Designing a minibinder against a Micrarchaeota thioredoxin

A cysteine from the Cys-x-x-Cys motif, the hallmark of thioredoxins, lies in a loop at the site studied here. The target is a thioredoxin from unclassified Candidatus Micrarchaeota, possibly one domain of a longer protein, and the binder is a helical miniprotein of 76 residues. All structures and binding outcomes below come from computer prediction, not from measurement.

Target sequence: MSIEILGSGCARCQQLEQNTHQACEQLGISAEIKKVQEMSALAAYGISFPPALVVNGDVKCSGTVPGVKIIMDILSNL

Starting binder sequence: LRRLRRRLDRALRRDDFVELARVVRRLEQALDETDDEDDREEILRMMRRGWSKIIAIMLAKGPAEMEELAKEVANQ

The two are predicted to dock like this:
């Protein structure tokens, strides 16, 4: 399982990363969470408003910071 | 907030990639410092406009030109 957090590294990006870590912890998922801050990566995925959560190469959300429970649902319904 | 909106609008009209990146950074900082919900929502709307234009410019330029633009922003 590949998890990427795309964004500029701002507070919203950090919150998304923290929420994602907590979701993985609660689900017992061992996953590498990468921070990707290059603007070119946003363009490559077609993301026009960061932050974004990308799981196994699929954009699961962008422009929002979902709570831990919503991210758990996302990770459970791959 | 009015100053950042005017700056954003100007950069959008000019397709000024570097200025857009600078304005978006200032908007991100302003969001962290602002508690008023209406102001926060306006800041988020401005950030969406700025980021959308930044990405559209990068997509229109192609890979080599995108790398050059990214370097120009990094030199700030």
């Amino acid at each position: 399982m590949s998890i990427e957090i795309l964004g500029s590294g701002c507070a919203r990006c950090q919150q998304l990363e923290q929420n994602t870590h907590q979701a993985c912890e609660q689900l017992g998922i061992s996953a590498e969470i990468k921070k990707v801050q290059e603007m070119s990566a946003l363009a490559a995925y077609g993301i026009s408003f960061p932050p974004a959560l990308v799981v196994n190469g699929d954009v699961k959300c962008s422009g929002t910071v979902p709570g831990v429970k919503i991210i758990m649902d996302i990770l459970s319904n791959l | 907030l009015r100053r950042l909106r005017r700056r954003l609008d100007r950069a959008l009209r000019r397709d000024d990639f570097v200025e857009l990146a600078r304005v978006v950074r200032r908007l991100e900082q302003a969001l962290d410092e602002t508690d008023d919900e209406d102001d926060r929502e306006e800041i988020l709307r401005m950030m969406r406009r700025g980021w959308s234009k930044i990405i559209a410019i990068m997509l229109a330029k192609g890979p080599a030109e995108m790398e050059e633009l990214a370097k120009e922003v990094a030199n700030q």

At the start, binder helix 2 reaches the target's Ser8, Cys10 and Arg12. Helix 3 lies along the target's Met39 to Pro50 stretch, with binder Trp51 resting against target Ser8, Met39, Leu42, Phe49 and Pro50. Each step mutates the binder and is compared with the parent sequence, the best design up to that point.

Step 1. What does p.Ile54Met do in helix 3?

Result: The mutation is predicted to be beneficial. Ile54 only grazes target Met39, whereas Met54 packs against it, and binder Phe17 in helix 2 now meets the same residue. A longer, unbranched side chain probably reaches this flexible nonpolar partner more easily. Met54 enters the parent sequence.

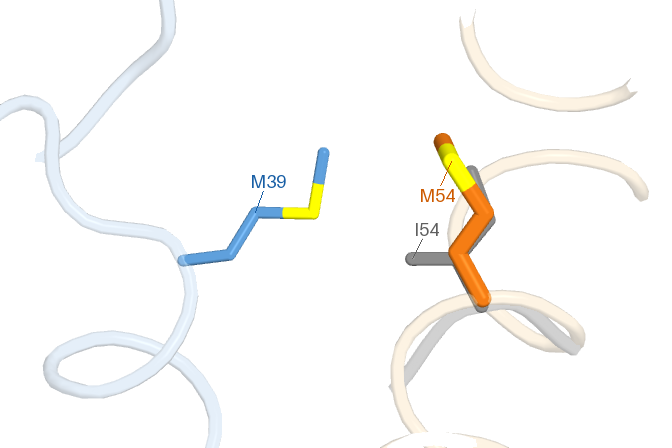
Close-up of p.Ile54Met beside target Met39, with the old side chain gray, the new one orange and target residues blue. These views use one predicted model apiece and draw its polar contacts as dashes; the discussion ignores those that don't recur across predictions.

Step 2. How does the binder respond to p.Glu28Leu + p.Ser52Glu?

Result: The prediction is strongly deleterious. In the parent sequence, Glu28 of helix 2 hydrogen-bonds to target Ser8 and lies against Cys10, while Ser52 of helix 3 shares a backbone hydrogen bond with target Ser48. The variant has no reliable binding pose. Leucine cannot make the side-chain bond to Ser8, and glutamate adds bulk and charge where the backbones meet, so either could be responsible. Neither is kept.

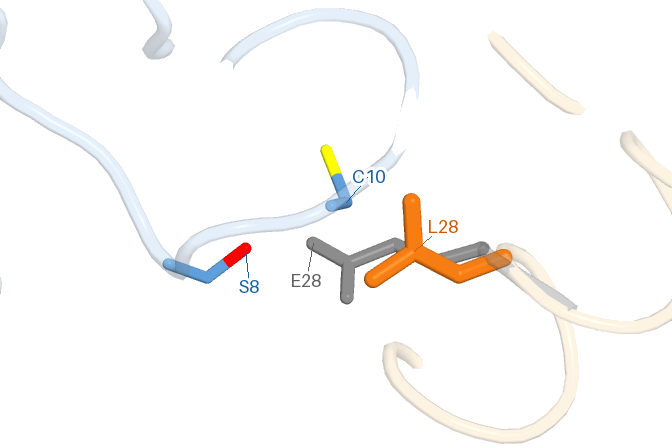
Close-up of p.Glu28Leu with target Ser8 and Cys10, the variant overlaid on the earlier design's pose.

Step 3. What follows from p.Leu31Tyr + p.Lys61Arg?

Result: This pair is predicted to be neutral. Leu31 in helix 2 only brushes target Arg12 in this parent, and Tyr31 packs against it, as aromatic rings often do with arginine. Position 61 in helix 3 has no lasting target contact with either side chain. The closer fit brings no evident gain, and the parent sequence stands.

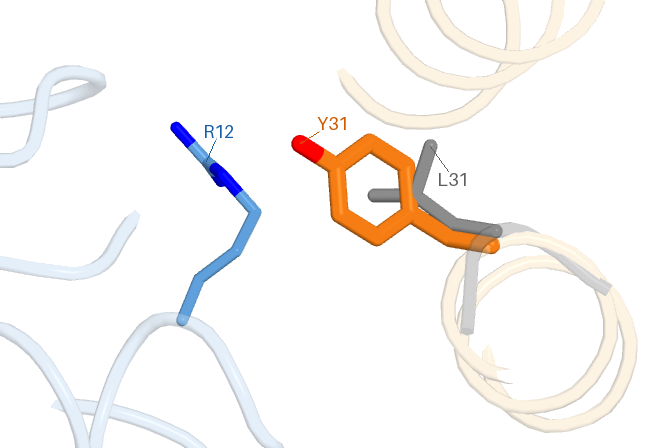
Close-up of p.Leu31Tyr with target Arg12.

Step 4. What about p.Lys61Arg alone?

Result: Again the predicted effect is neutral. One positive side chain replaces another, and neither holds a contact with the target. The mutation is not adopted here.

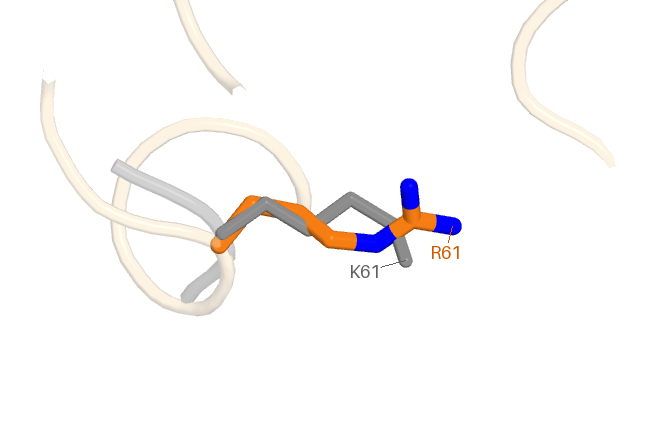
Close-up of p.Lys61Arg, with no target residue near enough to draw.

Step 5. How does p.Ala21Val + p.Gln29Arg in helix 2 fare?

Result: Together they are predicted to be beneficial. Neither position steadily touches the target, before or after. Elsewhere, however, Glu67 in binder helix 4 gains packing and a hydrogen bond with target Ser40. The mutations may alter how the binder's helices settle, though the contacts do not show how, or which mutation matters. Both join the parent sequence.

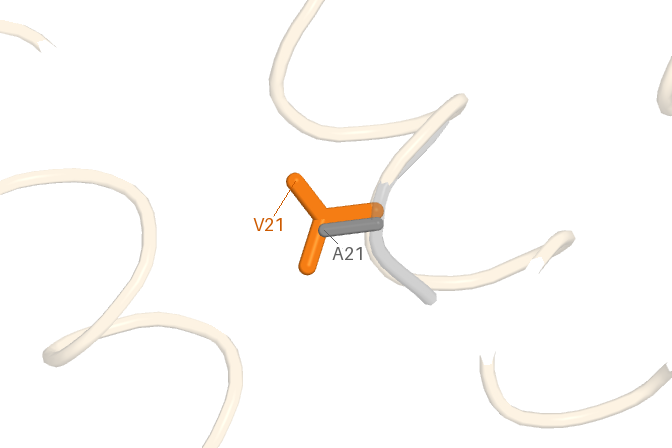
Close-up of p.Ala21Val, with no target residue near enough to draw.

Step 6. What is the effect of p.Leu31Ile + p.Ile55Leu?

Result: A strongly deleterious effect is predicted. Leu31, which packs on target Arg12 in the current parent, gives way to an isoleucine that hardly reaches it. Ile55 in helix 3 touches target Met39, Leu42, Ala43 and Ser48, but Leu55 keeps only Met39 and Ser48. Binder Val73 gains a contact with Met39, while Phe17 loses its own and Glu67 lets go of target Ser40. Both swaps preserve size and hydrophobicity, which suggests that branching matters at one or both positions. The parent sequence is unchanged.

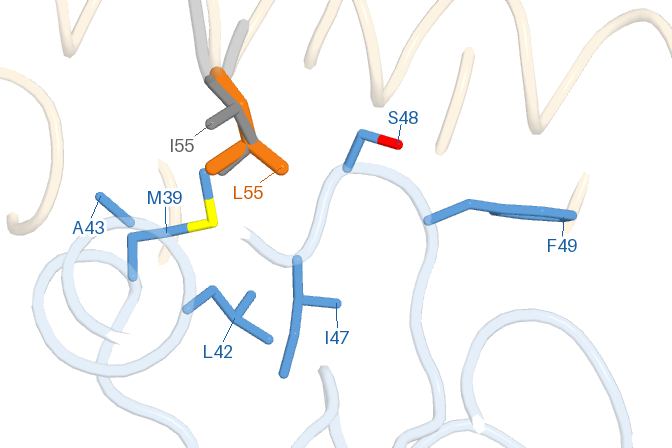
Close-up of p.Ile55Leu among target Met39, Leu42, Ala43, Ile47, Ser48 and Phe49.

Step 7. Where does p.Met58Tyr + p.Glu67Ala lead?

Result: The variant is predicted to be deleterious. Tyr58 in helix 3 keeps the methionine's contacts with target Met39 and Ser40 and adds Ala43. Glu67 packs along target Glu38, Met39 and Ser40, hydrogen-bonding to the backbone of the latter two and to the Ser40 side chain, and Ala67 does none of this. Losing that carboxylate is a plausible cause, although the tyrosine is not tested separately. Both are dropped.

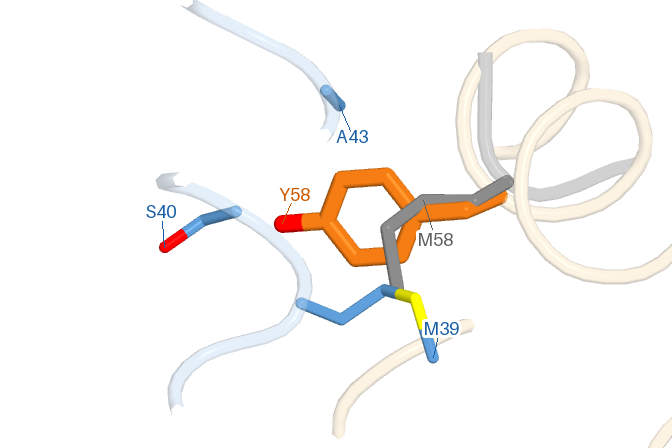
Close-up of p.Met58Tyr with target Met39, Ser40 and Ala43.

Step 8. What happens with p.Phe17Tyr + p.Glu28Leu + p.Lys71Glu?

Result: The combination is strongly deleterious in the prediction, and no dependable pose emerges. Tyr17 adds a hydroxyl to a ring that packs on target Met39. Leu28 removes the group that bonds to target Ser8. In helix 4, Glu71 puts a negative charge where lysine lightly touches target Glu38. All three could contribute, though Leu28 is shared with step 2. None is carried forward.

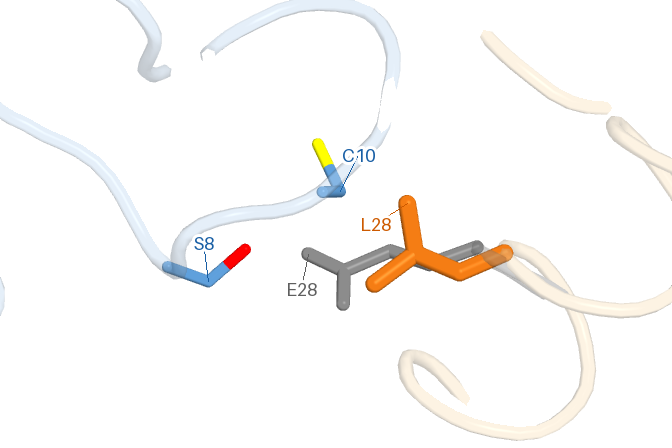
Close-up of p.Glu28Leu with target Ser8 and Cys10, the variant superimposed on the earlier design's pose.

Step 9. What does p.Ala70His do in helix 4?

Result: It is predicted to be deleterious. Ala70 just reaches target Met39, while His70 makes no consistent target contact, and nearby binder Glu67 loses its packing and hydrogen bond with target Ser40. The larger ring may nudge helix 4 out of place. Alanine stays.

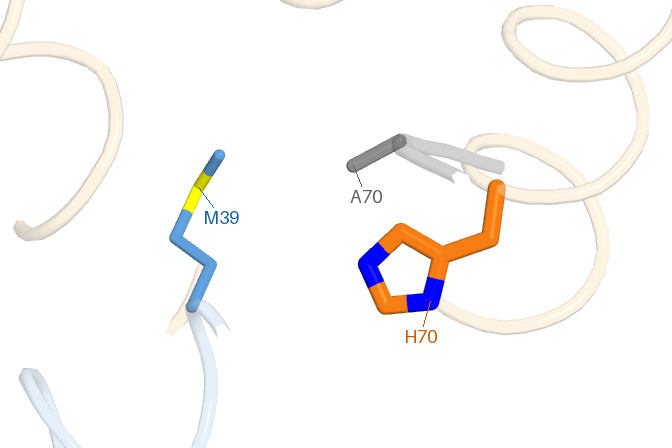
Close-up of p.Ala70His with target Met39.

Step 10. How does p.Glu28Gln + p.Met47Phe compare with the parent sequence?

Result: The prediction is strongly deleterious, with the binder's placement left uncertain. Glutamine resembles Glu28 in shape and can form hydrogen bonds, but it offers no negative charge to the loop holding target Ser8 and Cys10. Phe47 puts a rigid ring where a flexible methionine in helix 3 packs on target Phe49. Either lost charge or crowding could explain the outcome, and both mutations are discarded.

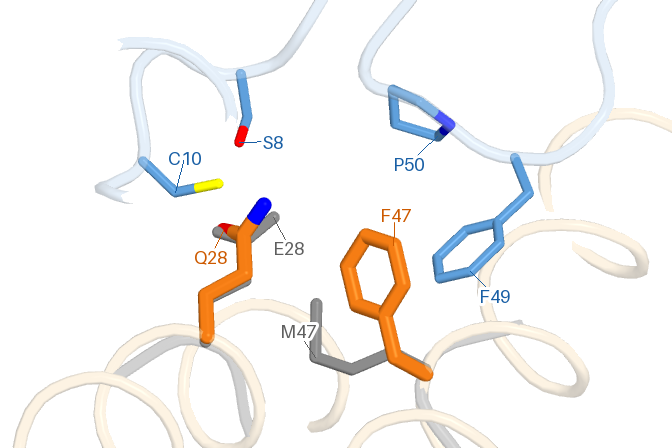
Close-up of p.Glu28Gln + p.Met47Phe with target Ser8, Cys10, Phe49 and Pro50, the variant overlaid on the earlier design's pose.

Step 11. What comes of p.Arg48Tyr + p.Met54Ile in helix 3?

Result: These mutations are predicted to be strongly deleterious. Binder Tyr48 packs on target Phe49, as the arginine does. Ile54 once more only skims target Met39, Phe17 loses that residue too, and Glu67 loses its hold on target Ser40. Reversing step 1 probably accounts for part of the decline, but the tyrosine may add to it. The parent sequence keeps Arg48 and Met54.

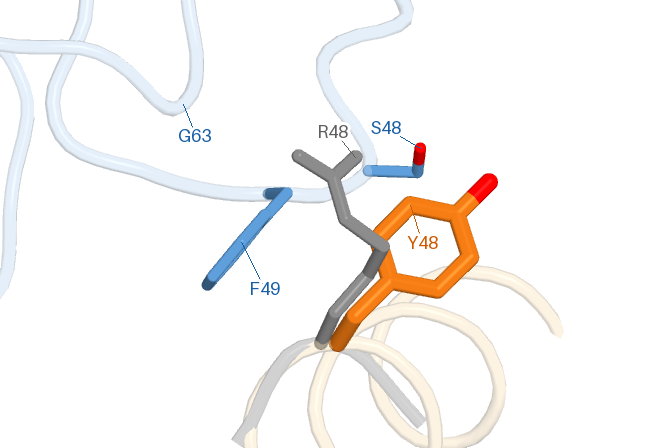
Close-up of p.Arg48Tyr with target Ser48, Phe49 and Gly63.

Step 12. What is the outcome of p.Glu28Asp + p.Leu44Met + p.Arg48Lys?

Result: The set is predicted to be strongly deleterious, and it yields no trustworthy pose. Aspartate keeps the charge of Glu28 but is one carbon shorter, perhaps too short to reach target Ser8. The other two mutations reshape helix 3 side chains that rest on target Arg12 and Phe49, respectively. Each looks conservative, and their effects cannot be separated. None is retained.

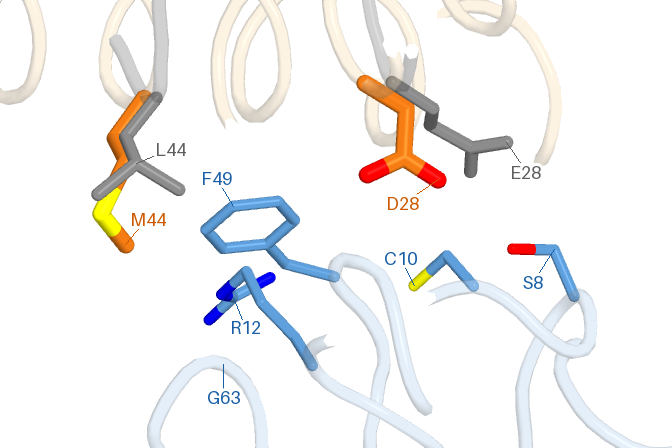
Close-up of p.Glu28Asp + p.Leu44Met with target Ser8, Cys10, Arg12, Phe49 and Gly63.

Step 13. What does p.Leu31Tyr + p.Lys61Arg + p.Glu72Ala bring?

Result: A beneficial effect is predicted. Tyr31 packs on target Arg12, as Leu31 does, and neither position 61 nor position 72 in helix 4 has a steady target contact before or after. The contacts therefore leave the gain unexplained. The first two mutations are neutral in step 3, which hints at helix-favoring Ala72, but the parent sequence has since changed, so the credit remains shared. All three are carried forward.

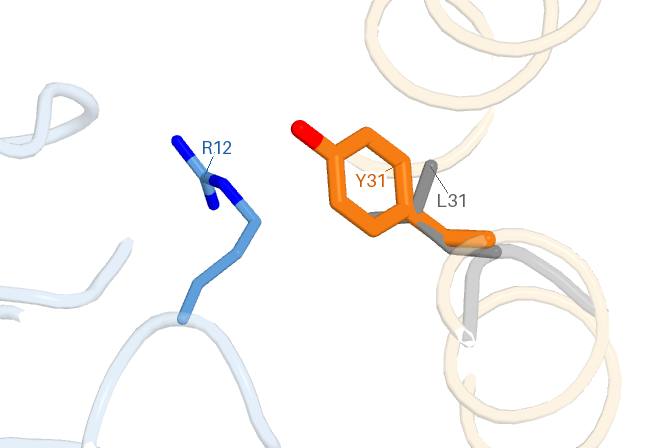
Close-up of p.Leu31Tyr with target Arg12.

Step 14. How does helix 3 take p.Leu44Trp + p.Met47Gln + p.Ser52Thr?

Result: The predicted outcome is strongly deleterious. Trp44 keeps the leucine's contact with target Arg12, adds Phe49 and hydrogen-bonds to the target's Gly63 backbone. Gln47 stays on Phe49 and bonds to Arg12. Thr52 retains the backbone bond to target Ser48 and also packs against it. Yet binder Trp51 loses target Ser8. The added bulk may shift the helix, and new hydrogen bonds may not repay the cost of shedding water. The parent sequence stands.

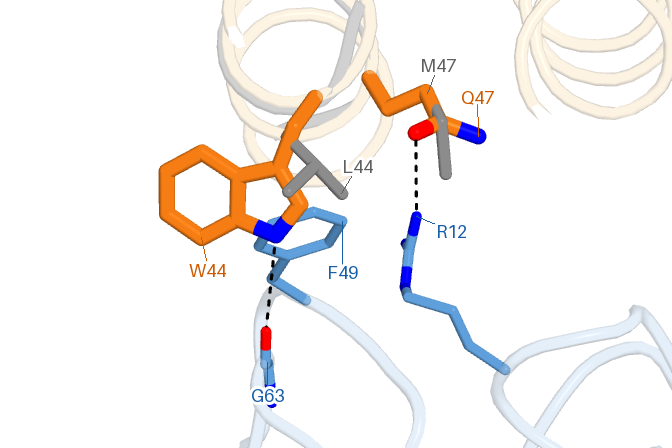
Close-up of p.Leu44Trp + p.Met47Gln with target Arg12, Phe49 and Gly63.

Step 15. What does p.Ser52His + p.Leu59Trp do?

Result: The pair is predicted to be deleterious. His52 preserves the backbone bond to target Ser48, and Trp59 in helix 3 packs on target Ala43, as leucine does. Neither ring gains a partner, and between them binder Ile55 loses target Leu42, possibly because the larger residues lift the helix a little. Neither is kept.

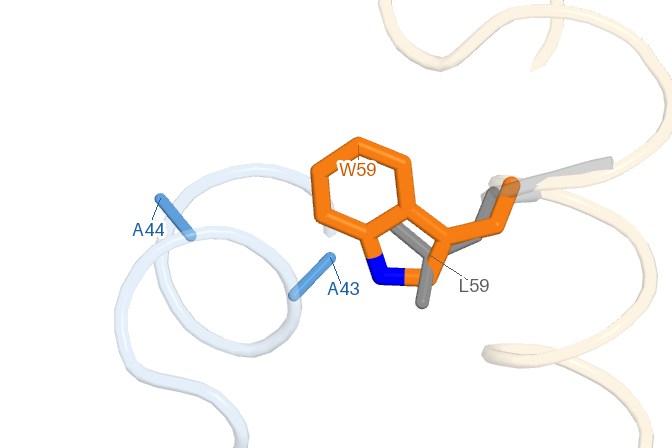
Close-up of p.Leu59Trp with target Ala43 and Ala44.

Step 16. What follows from p.Glu28Asp + p.Asp32Ala + p.Ile55Met?

Result: This combination is predicted to be strongly deleterious. Asp28 still touches target Cys10 but lacks the hydrogen bond to Ser8, consistent with its shorter reach. Position 32 in helix 2 only grazes target Ala11 either way. Met55, like Leu55 earlier, keeps target Met39 and Ser48 while losing Leu42 and Ala43, and binder Met58 loses target Ser40. The losses at positions 28 and 55 are both plausible causes, and the parent sequence is unchanged.

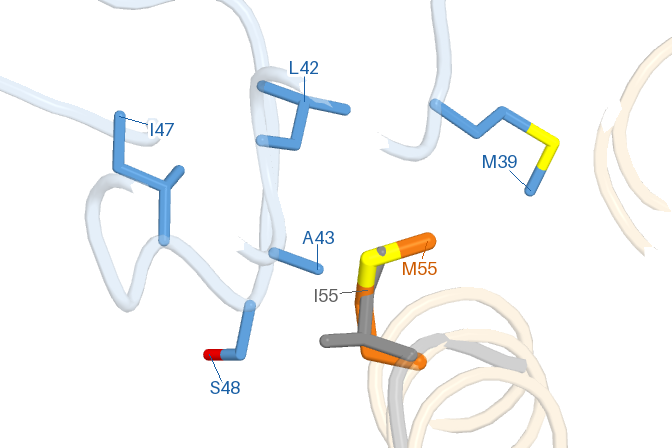
Close-up of p.Ile55Met among target Met39, Leu42, Ala43, Ile47 and Ser48.

The best design overall is that of step 13, carrying p.Ala21Val + p.Gln29Arg + p.Leu31Tyr + p.Ile54Met + p.Lys61Arg + p.Glu72Ala. It is predicted to be far better than the starting binder, and its interface is modelled with confidence.

Final binder sequence: LRRLRRRLDRALRRDDFVELVRVVRRLERAYDETDDEDDREEILRMMRRGWSKMIAIMLARGPAEMEELAKAVANQ

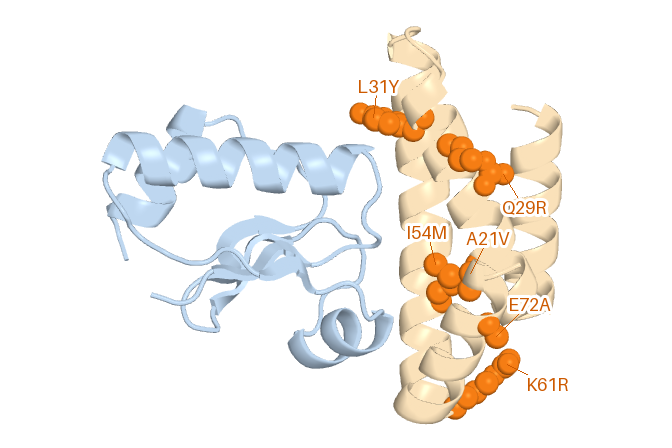
The whole final complex, with the target pale blue, the binder pale orange and side chains that differ from the start as orange spheres.

The predictions favor a binder that surrounds target Met39 with nonpolar side chains, here Phe17, Trp51, Met54, Ile55 and Met58. Methionine suits position 54 better than isoleucine, while at 55 only isoleucine, of the residues tried, also reaches target Leu42 and Ala43. Binder Leu59 covers Ala43, Met47 and Arg48 rest on target Phe49, and Leu44 with tyrosine or leucine at 31 meets target Arg12.

Three polar contacts accompany this packing: binder Glu28 with target Ser8, Glu67 with target Met39 and Ser40, and the Ser52 backbone with target Ser48. The predictions favor glutamate at both 28 and 67 and a small residue at 52, although these positions are only ever mutated alongside others. Every variant that replaces Glu28 is predicted to be strongly deleterious. Histidine at 70 is disfavored, as are the combinations that bring bulkier residues to positions 44, 47, 52 and 59, even when they add contacts. Positions away from the interface remain worth exploring, since two of the predicted gains include them.